The target is an HPr-rel-A system PqqD family peptide chaperone from Undibacterium.

Target sequence (residues cited without a prefix): MSHIIKKNPPLSPLWSLASPAQLCIRVWEDDETAVVYDARSGDTHLIEPLGLAILSLLRDEPHNIASINLQLTSLYAPEDHVSIFDLIPTVLRDMHDVGLIVEIPA

Starting antibody Fv (heavy chain H: and light chain L:, each numbered sequentially): VH: EVQLVESGGGLVQPGGSLRLSCAASGFNLAITRIHWVRQAPGKGLEWVASIYLFVDDTYYADSVKGRFTISADTSKNTAYLQMNSLRAEDTAVYYCARLIYSSGTWTVAYWGQGTLVTVSS VL: DIQMTQSPSSLSASVGDRVTITCRASQSTRNGLAWYQQKPGKAPKLLIYSDDYLQSGVPSRFSGSRSGTDFTLTISSLQPEDFATYYCQQRYSGRLTFGQGTKVEIK

A model of the two together, with the target as the first chain:
Amino acid sequence: MSHIIKKNPPLSPLWSLASPAQLCIRVWEDDETAVVYDARSGDTHLIEPLGLAILSLLRDEPHNIASINLQLTSLYAPEDHVSIFDLIPTVLRDMHDVGLIVEIPA
Amino acid sequence: EVQLVESGGGLVQPGGSLRLSCAASGFNLAITRIHWVRQAPGKGLEWVASIYLFVDDTYYADSVKGRFTISADTSKNTAYLQMNSLRAEDTAVYYCARLIYSSGTWTVAYWGQGTLVTVSS
Amino acid sequence: DIQMTQSPSSLSASVGDRVTITCRASQSTRNGLAWYQQKPGKAPKLLIYSDDYLQSGVPSRFSGSRSGTDFTLTISSLQPEDFATYYCQQRYSGRLTFGQGTKVEIK
Repeated sequence: MSHIIKKNPPLSPLWSLASPAQLCIRVWEDDETAVVYDARSGDTHLIEPLGLAILSLLRDEPHNIASINLQLTSLYAPEDHVSIFDLIPTVLRDMHDVGLIVEIPA
Repeated sequence: EVQLVESGGGLVQPGGSLRLSCAASGFNLAITRIHWVRQAPGKGLEWVASIYLFVDDTYYADSVKGRFTISADTSKNTAYLQMNSLRAEDTAVYYCARLIYSSGTWTVAYWGQGTLVTVSS
Repeated sequence: DIQMTQSPSSLSASVGDRVTITCRASQSTRNGLAWYQQKPGKAPKLLIYSDDYLQSGVPSRFSGSRSGTDFTLTISSLQPEDFATYYCQQRYSGRLTFGQGTKVEIK
């Protein structure tokens, strides 16, 4: 039995904005919903607060799920942590599927 | 832990300028709206300005519009309030404050300790 | 802009009394109202958010309610540590609006 497990888990993918200069983001007057216009495709996307928070992190630098969870901890009350953080993989997948974010090599 | 620390307050003559800083720690300043709120001695709370840096979205109270400028620097994780053409009625403790999301909405929950600005001849 | 009219501006009450403070918004909004407590020389402390949700660590004697554009903060049994000034606060369009404040003095 080996006790050396430190490097066996595969690296989590890093996420990044797909084309930061070509995404135009505007927050609605309620400060909860945003509209993202993608100049590459002409598509418009509604983004809910969790997606907006993730995009704001990804503008500064790439993140994996673990670092997204860590950075977002202080934005959400502790009683919301389980439900919100369970959504993050789905939100990332949805944004990736519409081309707002990309995986980058580790 | 989330902390906001204001600095840059002091005594200034009418017509002068000051720049306030709000140093954030424990969170990335770009991911939420930051507010400046002031309180004149013995008076109530008055909102001054806000910035959501990610989308470069700013708002100002009418009483300061054209004289005050809010900005932020992600490399220093700090928001700023540049105050020009200061008047006696700008004398106040200035707080910076941040939202938290809870139960489906944003609420102002984190406040700094405040920094005093005195505008007096 | 949304204006908040808070009343009363001050009140005196005895320990154990039920205290009620009201705010009226000039128009309706989807954002919830917050209530803050402030003691001299301190930053405001969040008590109630989203009209009637109690912030963690706040005693259950505090409660909030809403009826249309009228909002109420209630302290069911006033304690000596509740001597403070209370503010309501609305958030709209990247702005905040505070009520004028209510100073609660213990008699």

All structures and binding effects described here were predicted by computation, and none was measured.

## Trial 1: H:Tyr52Phe

Against the starting design, which served as the first reference, H:Tyr52Phe was predicted to be equivalent. This CDR-H2 tyrosine rested on target Val27 and Leu52, and phenylalanine did the same. The ring was apparently enough for these hydrophobic neighbours, with the hydroxyl adding little. The reference stayed as it was.

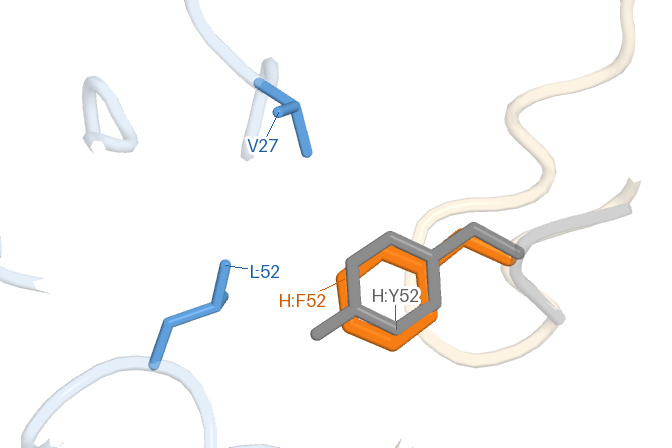
H:Tyr52Phe beside target Val27 and Leu52, with the old side chain in gray, the new one in orange and target residues in blue. Only one of the repeated predictions is pictured each time, with dashes for its possible hydrogen bonds; the description keeps to bonds found in a majority of the models.

## Trial 2: H:Ser102Val/L:Ser93Asn

Introduced into the reference, H:Ser102Val/L:Ser93Asn produced no net change in predicted binding. In CDR-H3, serine had only grazed target Ala77, Glu79 and Asp80, whereas valine settled against Ala77. In CDR-L3, asparagine kept the backbone hydrogen bond to target Glu29 and added packing there. The extra contact seemed to be worth little, and neither mutation was kept.

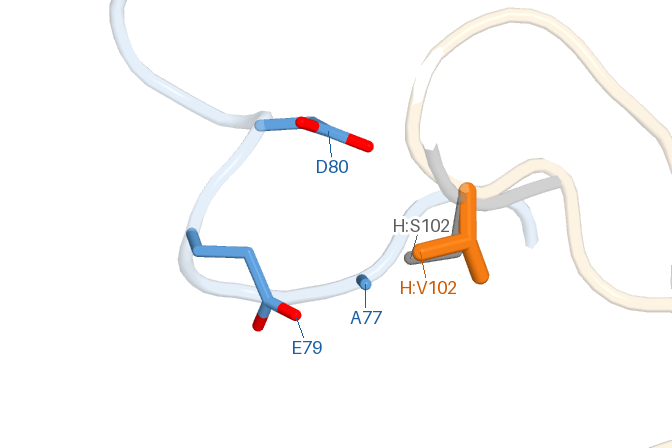
H:Ser102Val with target Ala77, Glu79 and Asp80.

## Trial 3: H:Thr32Ser/H:Tyr110Phe

For binding to the target, H:Thr32Ser/H:Tyr110Phe was computed to be neutral. Removing a methyl group in CDR-H1 ended the contact with target Leu75, and removing a hydroxyl in CDR-H3 ended a faint one with Ser74. Hydrogen bonds shifted elsewhere, including a new one from H:Asn28 to target Gln71, which may have compensated. The pair was set aside.

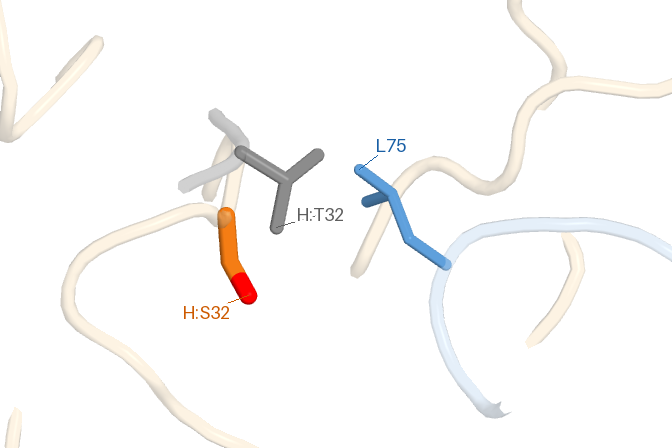
H:Thr32Ser next to target Leu75.

## Trial 4: H:Arg33Ile/H:Trp106Tyr

Where H:Arg33Ile/H:Trp106Tyr was made, predicted affinity slipped. The CDR-H1 arginine had formed a salt bridge with Asp31, in an acidic loop of the target, and isoleucine found no lasting contact. In CDR-H3, tryptophan had lain against target Glu32 and Leu75; tyrosine lay against Glu32 and Pro49, with a backbone hydrogen bond to Glu32. The lost charge pair is a plausible cause, although neither mutation was tested alone. Both were dropped.

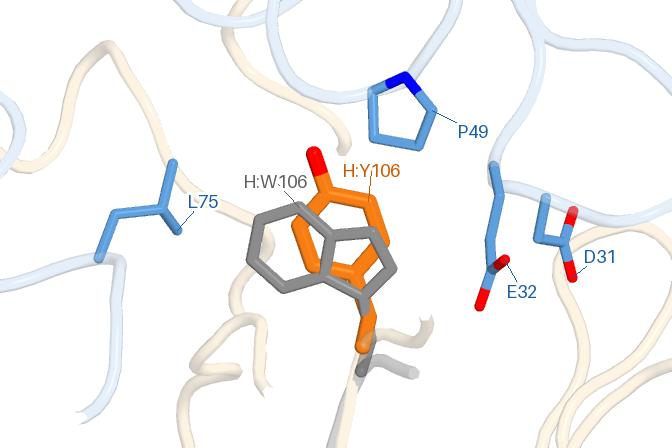
H:Trp106Tyr among target Asp31, Glu32, Pro49 and Leu75.

## Trial 5: H:Ser102Tyr

Compared with the reference, H:Ser102Tyr came out equivalent in the prediction and was not kept. Like valine before it, tyrosine turned a glancing contact with target Ala77 into real packing. Since side chains of such different sizes gave the same result, this position probably contributed little.

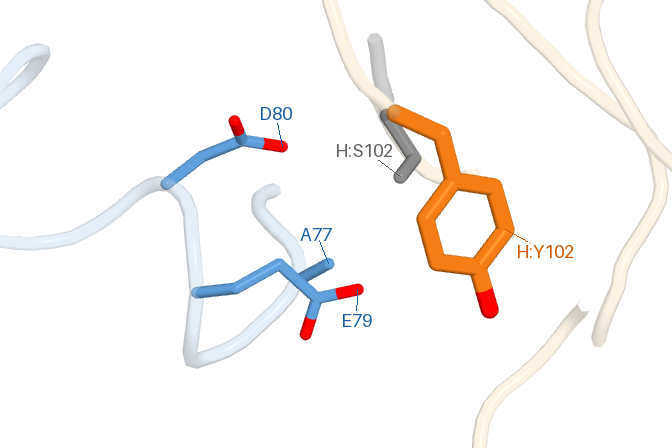
H:Ser102Tyr with target Ala77, Glu79 and Asp80.

## Trial 6: H:Phe27Leu/H:Thr105Val

Placed in the reference, H:Phe27Leu/H:Thr105Val left modelled binding essentially unchanged. Leucine in CDR-H1 skimmed target Ser74 just as phenylalanine had. Valine, shaped like threonine but lacking its hydroxyl, gave up a CDR-H3 hydrogen bond to target Glu32. Either that bond mattered little, or new packing of H:Val2 on target Ser74 and H:Ile100 on Leu75 made up for it. The reference stood.

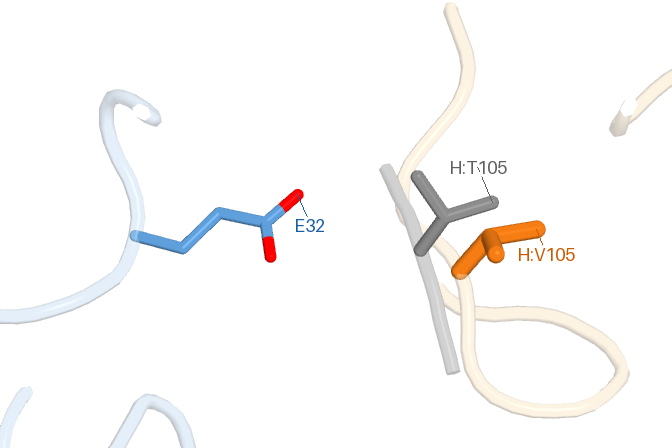
H:Thr105Val beside target Glu32.

## Trial 7: L:Asn31Phe/L:Gly94Asp

For predicted binding, L:Asn31Phe/L:Gly94Asp was neutral. Phenylalanine in CDR-L1 leaned on target Asp30, which asparagine had hardly reached. In CDR-L3, aspartate lost glycine's backbone hydrogen bond to target Asp31 and only brushed Asp30. An acid is an unlikely partner for this acidic loop, so a gain and a loss may have cancelled. Neither mutation went forward.

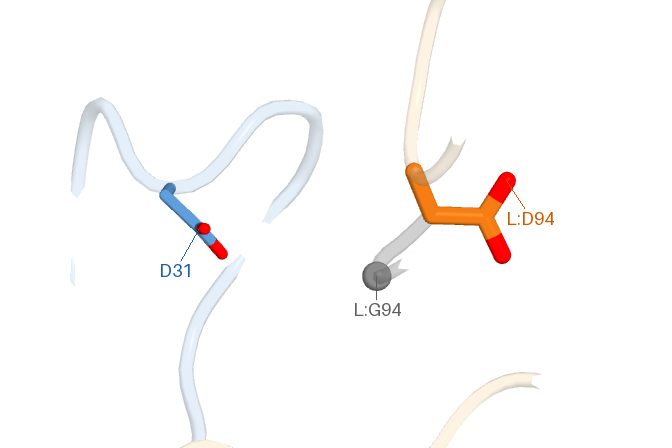
L:Gly94Asp near target Asp31.

## Trial 8: H:Ser103Phe/L:Ser93Arg

With H:Ser103Phe/L:Ser93Arg in place, computed affinity was preserved. Phenylalanine retained the backbone hydrogen bond to target Asp80 and added packing on Glu79. Arginine exchanged serine's backbone bond with target Glu29 for a salt bridge to that residue and a backbone bond to Asp30. However, the hydrogen bonds from H:Thr105 to target Glu32 and L:Tyr92 to Glu29 disappeared, perhaps offsetting the gains. The pair was not adopted.

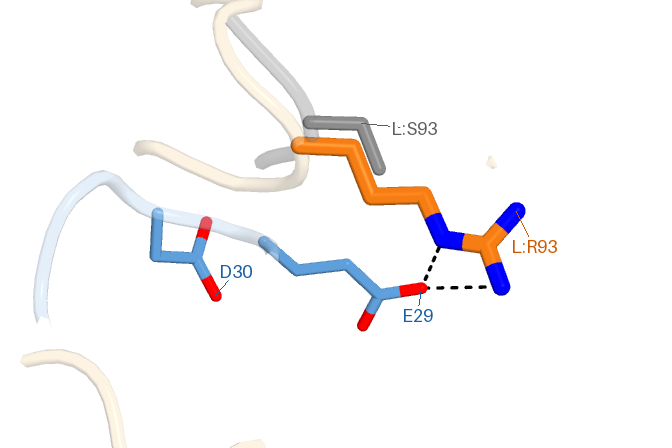
L:Ser93Arg with target Glu29 and Asp30.

## Trial 9: H:Tyr52Leu/H:Tyr110Gly

Set against the reference, H:Tyr52Leu/H:Tyr110Gly was predicted to bind about equally well. Leucine lost the ring's packing on target Val27 and Leu52, staying just within reach of Val27, while glycine removed the slight contact with Ser74. Neither tyrosine therefore looked essential, though both remained in the reference.

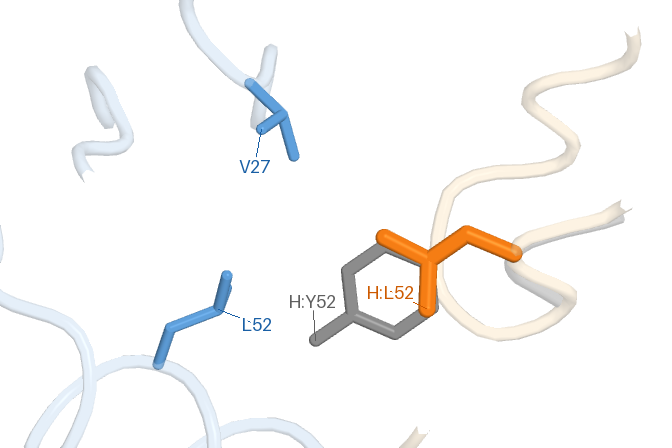
H:Tyr52Leu beside target Val27 and Leu52.

## Trial 10: L:Arg30His

Introducing L:Arg30His into the reference made no net difference to expected binding. This CDR-L1 arginine had been at the very edge of contact with target Asp30, and histidine made no stable contact at all. A positive charge merely near the acidic loop seemed to offer little. Arginine was retained.

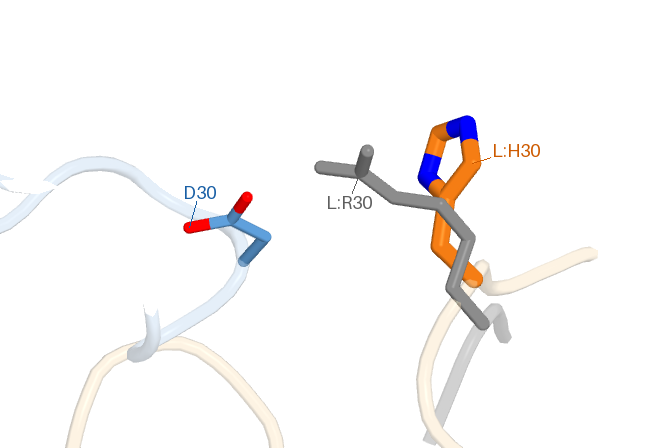
L:Arg30His near target Asp30.

## Trial 11: H:Tyr52Val/H:Phe54Ala

For binding to the target, H:Tyr52Val/H:Phe54Ala was predicted to be detrimental, and it was discarded. H:Phe54 in CDR-H2 had nestled between target Ile25, on a strand, and the helical residues Leu52, Leu55, Ser56 and Arg59. Alanine kept the backbone hydrogen bond to Arg59 but packed only against Leu52 and Ser56. The valine scarcely reached target Val27. A similar retreat at H:52 had been tolerated in trial 9, which suggests, without isolating it, that the missing H:Phe54 ring was the greater cost.

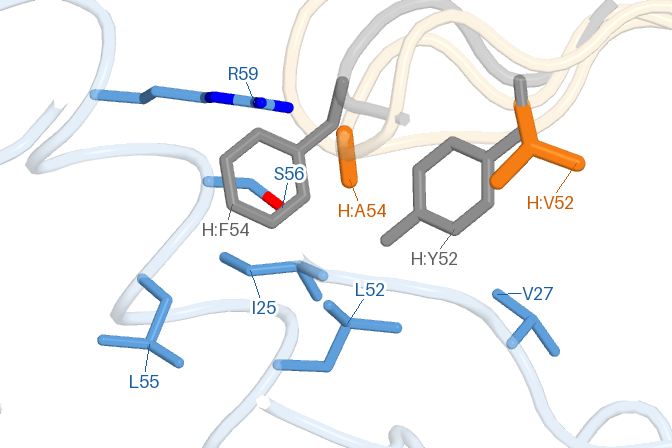
H:Tyr52Val/H:Phe54Ala with target Ile25, Val27, Leu52, Leu55, Ser56 and Arg59.

## Trial 12: H:Asn28Pro/H:Trp106Leu

Where H:Asn28Pro/H:Trp106Leu was made, predicted affinity climbed, and this design became the reference. In CDR-H1, proline gave up asparagine's contact with target Leu57 and hydrogen bond to Asp60, resting on Gln71 instead. In CDR-H3, leucine let go of target Leu75 but stayed against Glu32 and gained a backbone hydrogen bond to it. Meanwhile H:Ile100 and H:Tyr101 took up packing on Leu75, although L:Arg91 lost its salt bridge to target Asp31.

Proline may have stiffened its loop, and the smaller leucine may have let CDR-H3 settle more snugly. The credit could not be divided between them.

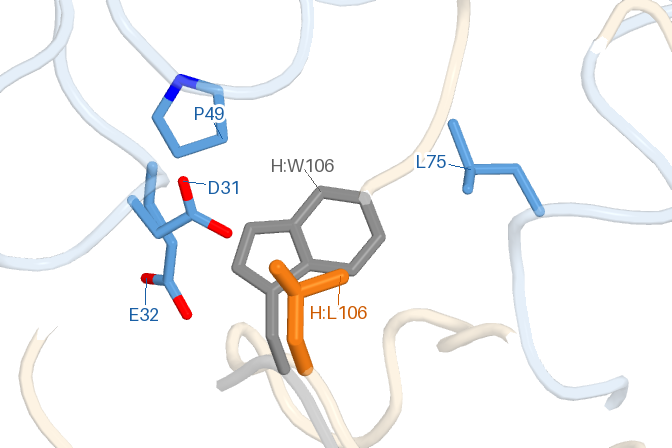
H:Trp106Leu among target Asp31, Glu32, Pro49 and Leu75.

## Trial 13: H:Tyr101Ser/L:Arg30His

Relative to the new reference, H:Tyr101Ser/L:Arg30His was computed to be equivalent and was not kept. Serine lost tyrosine's packing on target Glu32, Pro49 and Leu75, yet held on to Tyr76 and to the main-chain hydrogen bonds with Leu75 and Ala77. Those bonds need no particular side chain, which may explain the tolerance. At L:30, neither arginine nor histidine engaged the target steadily.

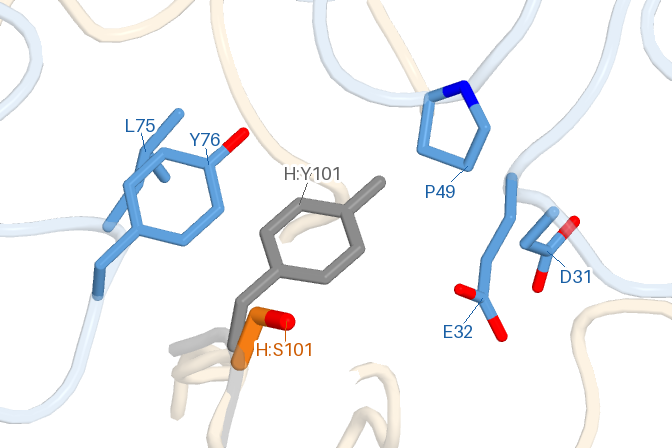
H:Tyr101Ser with target Asp31, Glu32, Pro49, Leu75 and Tyr76.

## Trial 14: H:Phe54Trp

Introduced into the reference, H:Phe54Trp produced a loss in predicted binding. Tryptophan preserved the packing on target Ile25, Leu55, Ser56 and Arg59, along with the backbone hydrogen bond, but it touched Leu17 in place of Leu52. That exchange alone does not clearly explain the loss; the larger ring may have fitted this mostly hydrophobic site less well. Phenylalanine stayed.

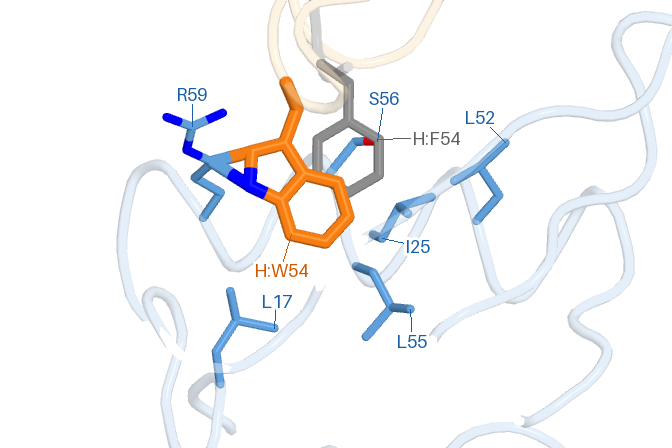
H:Phe54Trp among target Leu17, Ile25, Leu52, Leu55, Ser56 and Arg59.

## Trial 15: H:Ala30Ser/H:Leu53Ala

For modelled binding, H:Ala30Ser/H:Leu53Ala was beneficial, and both mutations joined the reference. The CDR-H1 alanine had only brushed target Ser56 and Asp60. Serine hydrogen-bonded to Asp60, giving that acid a partner again after the removal of H:Asn28. In CDR-H2, trimming leucine cost only a marginal contact with target Arg59.

Elsewhere, H:Pro28 gained packing on target Leu57 and H:Arg98 a hydrogen bond to Ser74, while CDR-H3 loosened its hold on Glu32. The serine's bond is an appealing explanation, but the mutations were only tested together.

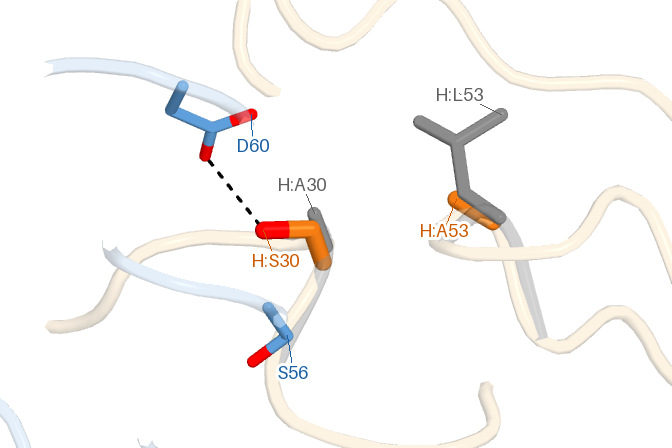
H:Ala30Ser/H:Leu53Ala with target Ser56 and Asp60.

## Trial 16: H:Pro28Thr

When H:Pro28Thr was made, expected affinity held steady. Proline had rested on target Leu57 and Gln71. Threonine stayed on Leu57 and hydrogen-bonded to Gln71, so polar bonding may have made up for the lost rigidity and packing. The reference kept its proline.

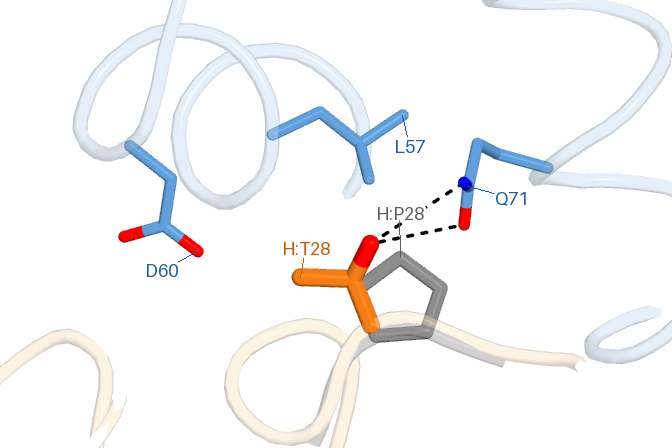
H:Pro28Thr beside target Leu57, Asp60 and Gln71.

## Trial 17: H:Ile100Arg

Against the reference, H:Ile100Arg was predicted to bind better, and it was carried forward. Arginine lay along target Leu75, Tyr76 and Ala77, as isoleucine had. H:Ile31 gained packing on target Leu72, H:Thr32 on Leu75 and H:Arg98 on Ser74, while H:Tyr52 lost Leu52 and H:Tyr101 lost Pro49.

No new salt bridge appeared, and the contacts do not fully explain the gain. Arginine's long hydrocarbon stem may have preserved the packing while its charge complemented a generally acidic surface.

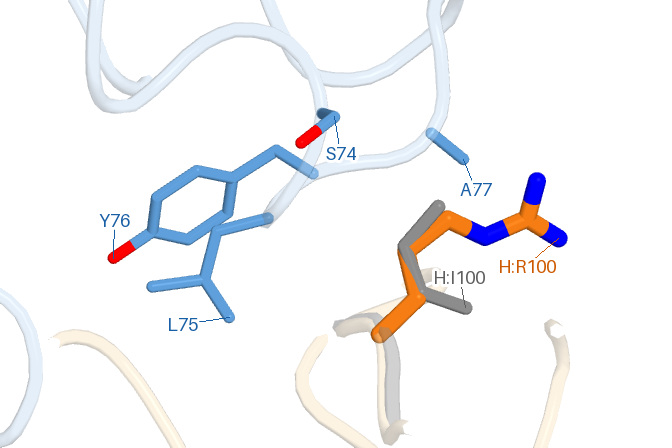
H:Ile100Arg with target Ser74, Leu75, Tyr76 and Ala77.

## The final design and what the target wants

The best design overall carried H:Asn28Pro/H:Ala30Ser/H:Leu53Ala/H:Ile100Arg/H:Trp106Leu. It was predicted to bind far better than the start, with a confidently modelled interface.

Final sequence: VH: EVQLVESGGGLVQPGGSLRLSCAASGFPLSITRIHWVRQAPGKGLEWVASIYAFVDDTYYADSVKGRFTISADTSKNTAYLQMNSLRAEDTAVYYCARLRYSSGTLTVAYWGQGTLVTVSS VL: DIQMTQSPSSLSASVGDRVTITCRASQSTRNGLAWYQQKPGKAPKLLIYSDDYLQSGVPSRFSGSRSGTDFTLTISSLQPEDFATYYCQQRYSGRLTFGQGTKVEIK

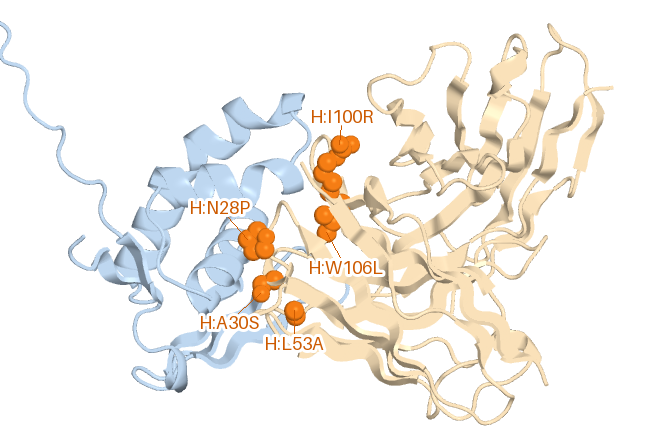
The whole final complex, with the target in pale blue, the binder in pale orange and the side chains that differ from the start as orange spheres.

The predictions favored phenylalanine at H:54, seated among target Ile25, Leu52 and Leu55. Along the target stretch from Ser74 to Ala77, they favored arginine over isoleucine at H:100, alongside hydrogen bonds from H:Arg98 and the backbone of H:101, where either tyrosine or serine served. Positive side chains faced the acidic loop, with H:Arg33 paired to target Asp31, and L:Arg91 and the more replaceable L:Arg30 paired to Glu32 in the final model.

Near target Leu57, Asp60 and Gln71, the favored arrangement was proline or threonine at H:28 and a small hydrogen-bond donor at H:30. The proline arrived with leucine at H:106 and the serine with alanine at H:53, so these are best treated as pairs.

The changes to avoid, by these predictions, were enlarging H:Phe54, shrinking it together with H:Tyr52, and replacing H:Arg33 with isoleucine alongside H:Trp106Tyr. Extra contacts at H:102, H:103, L:31 and L:93 brought no predicted gain in the combinations tried.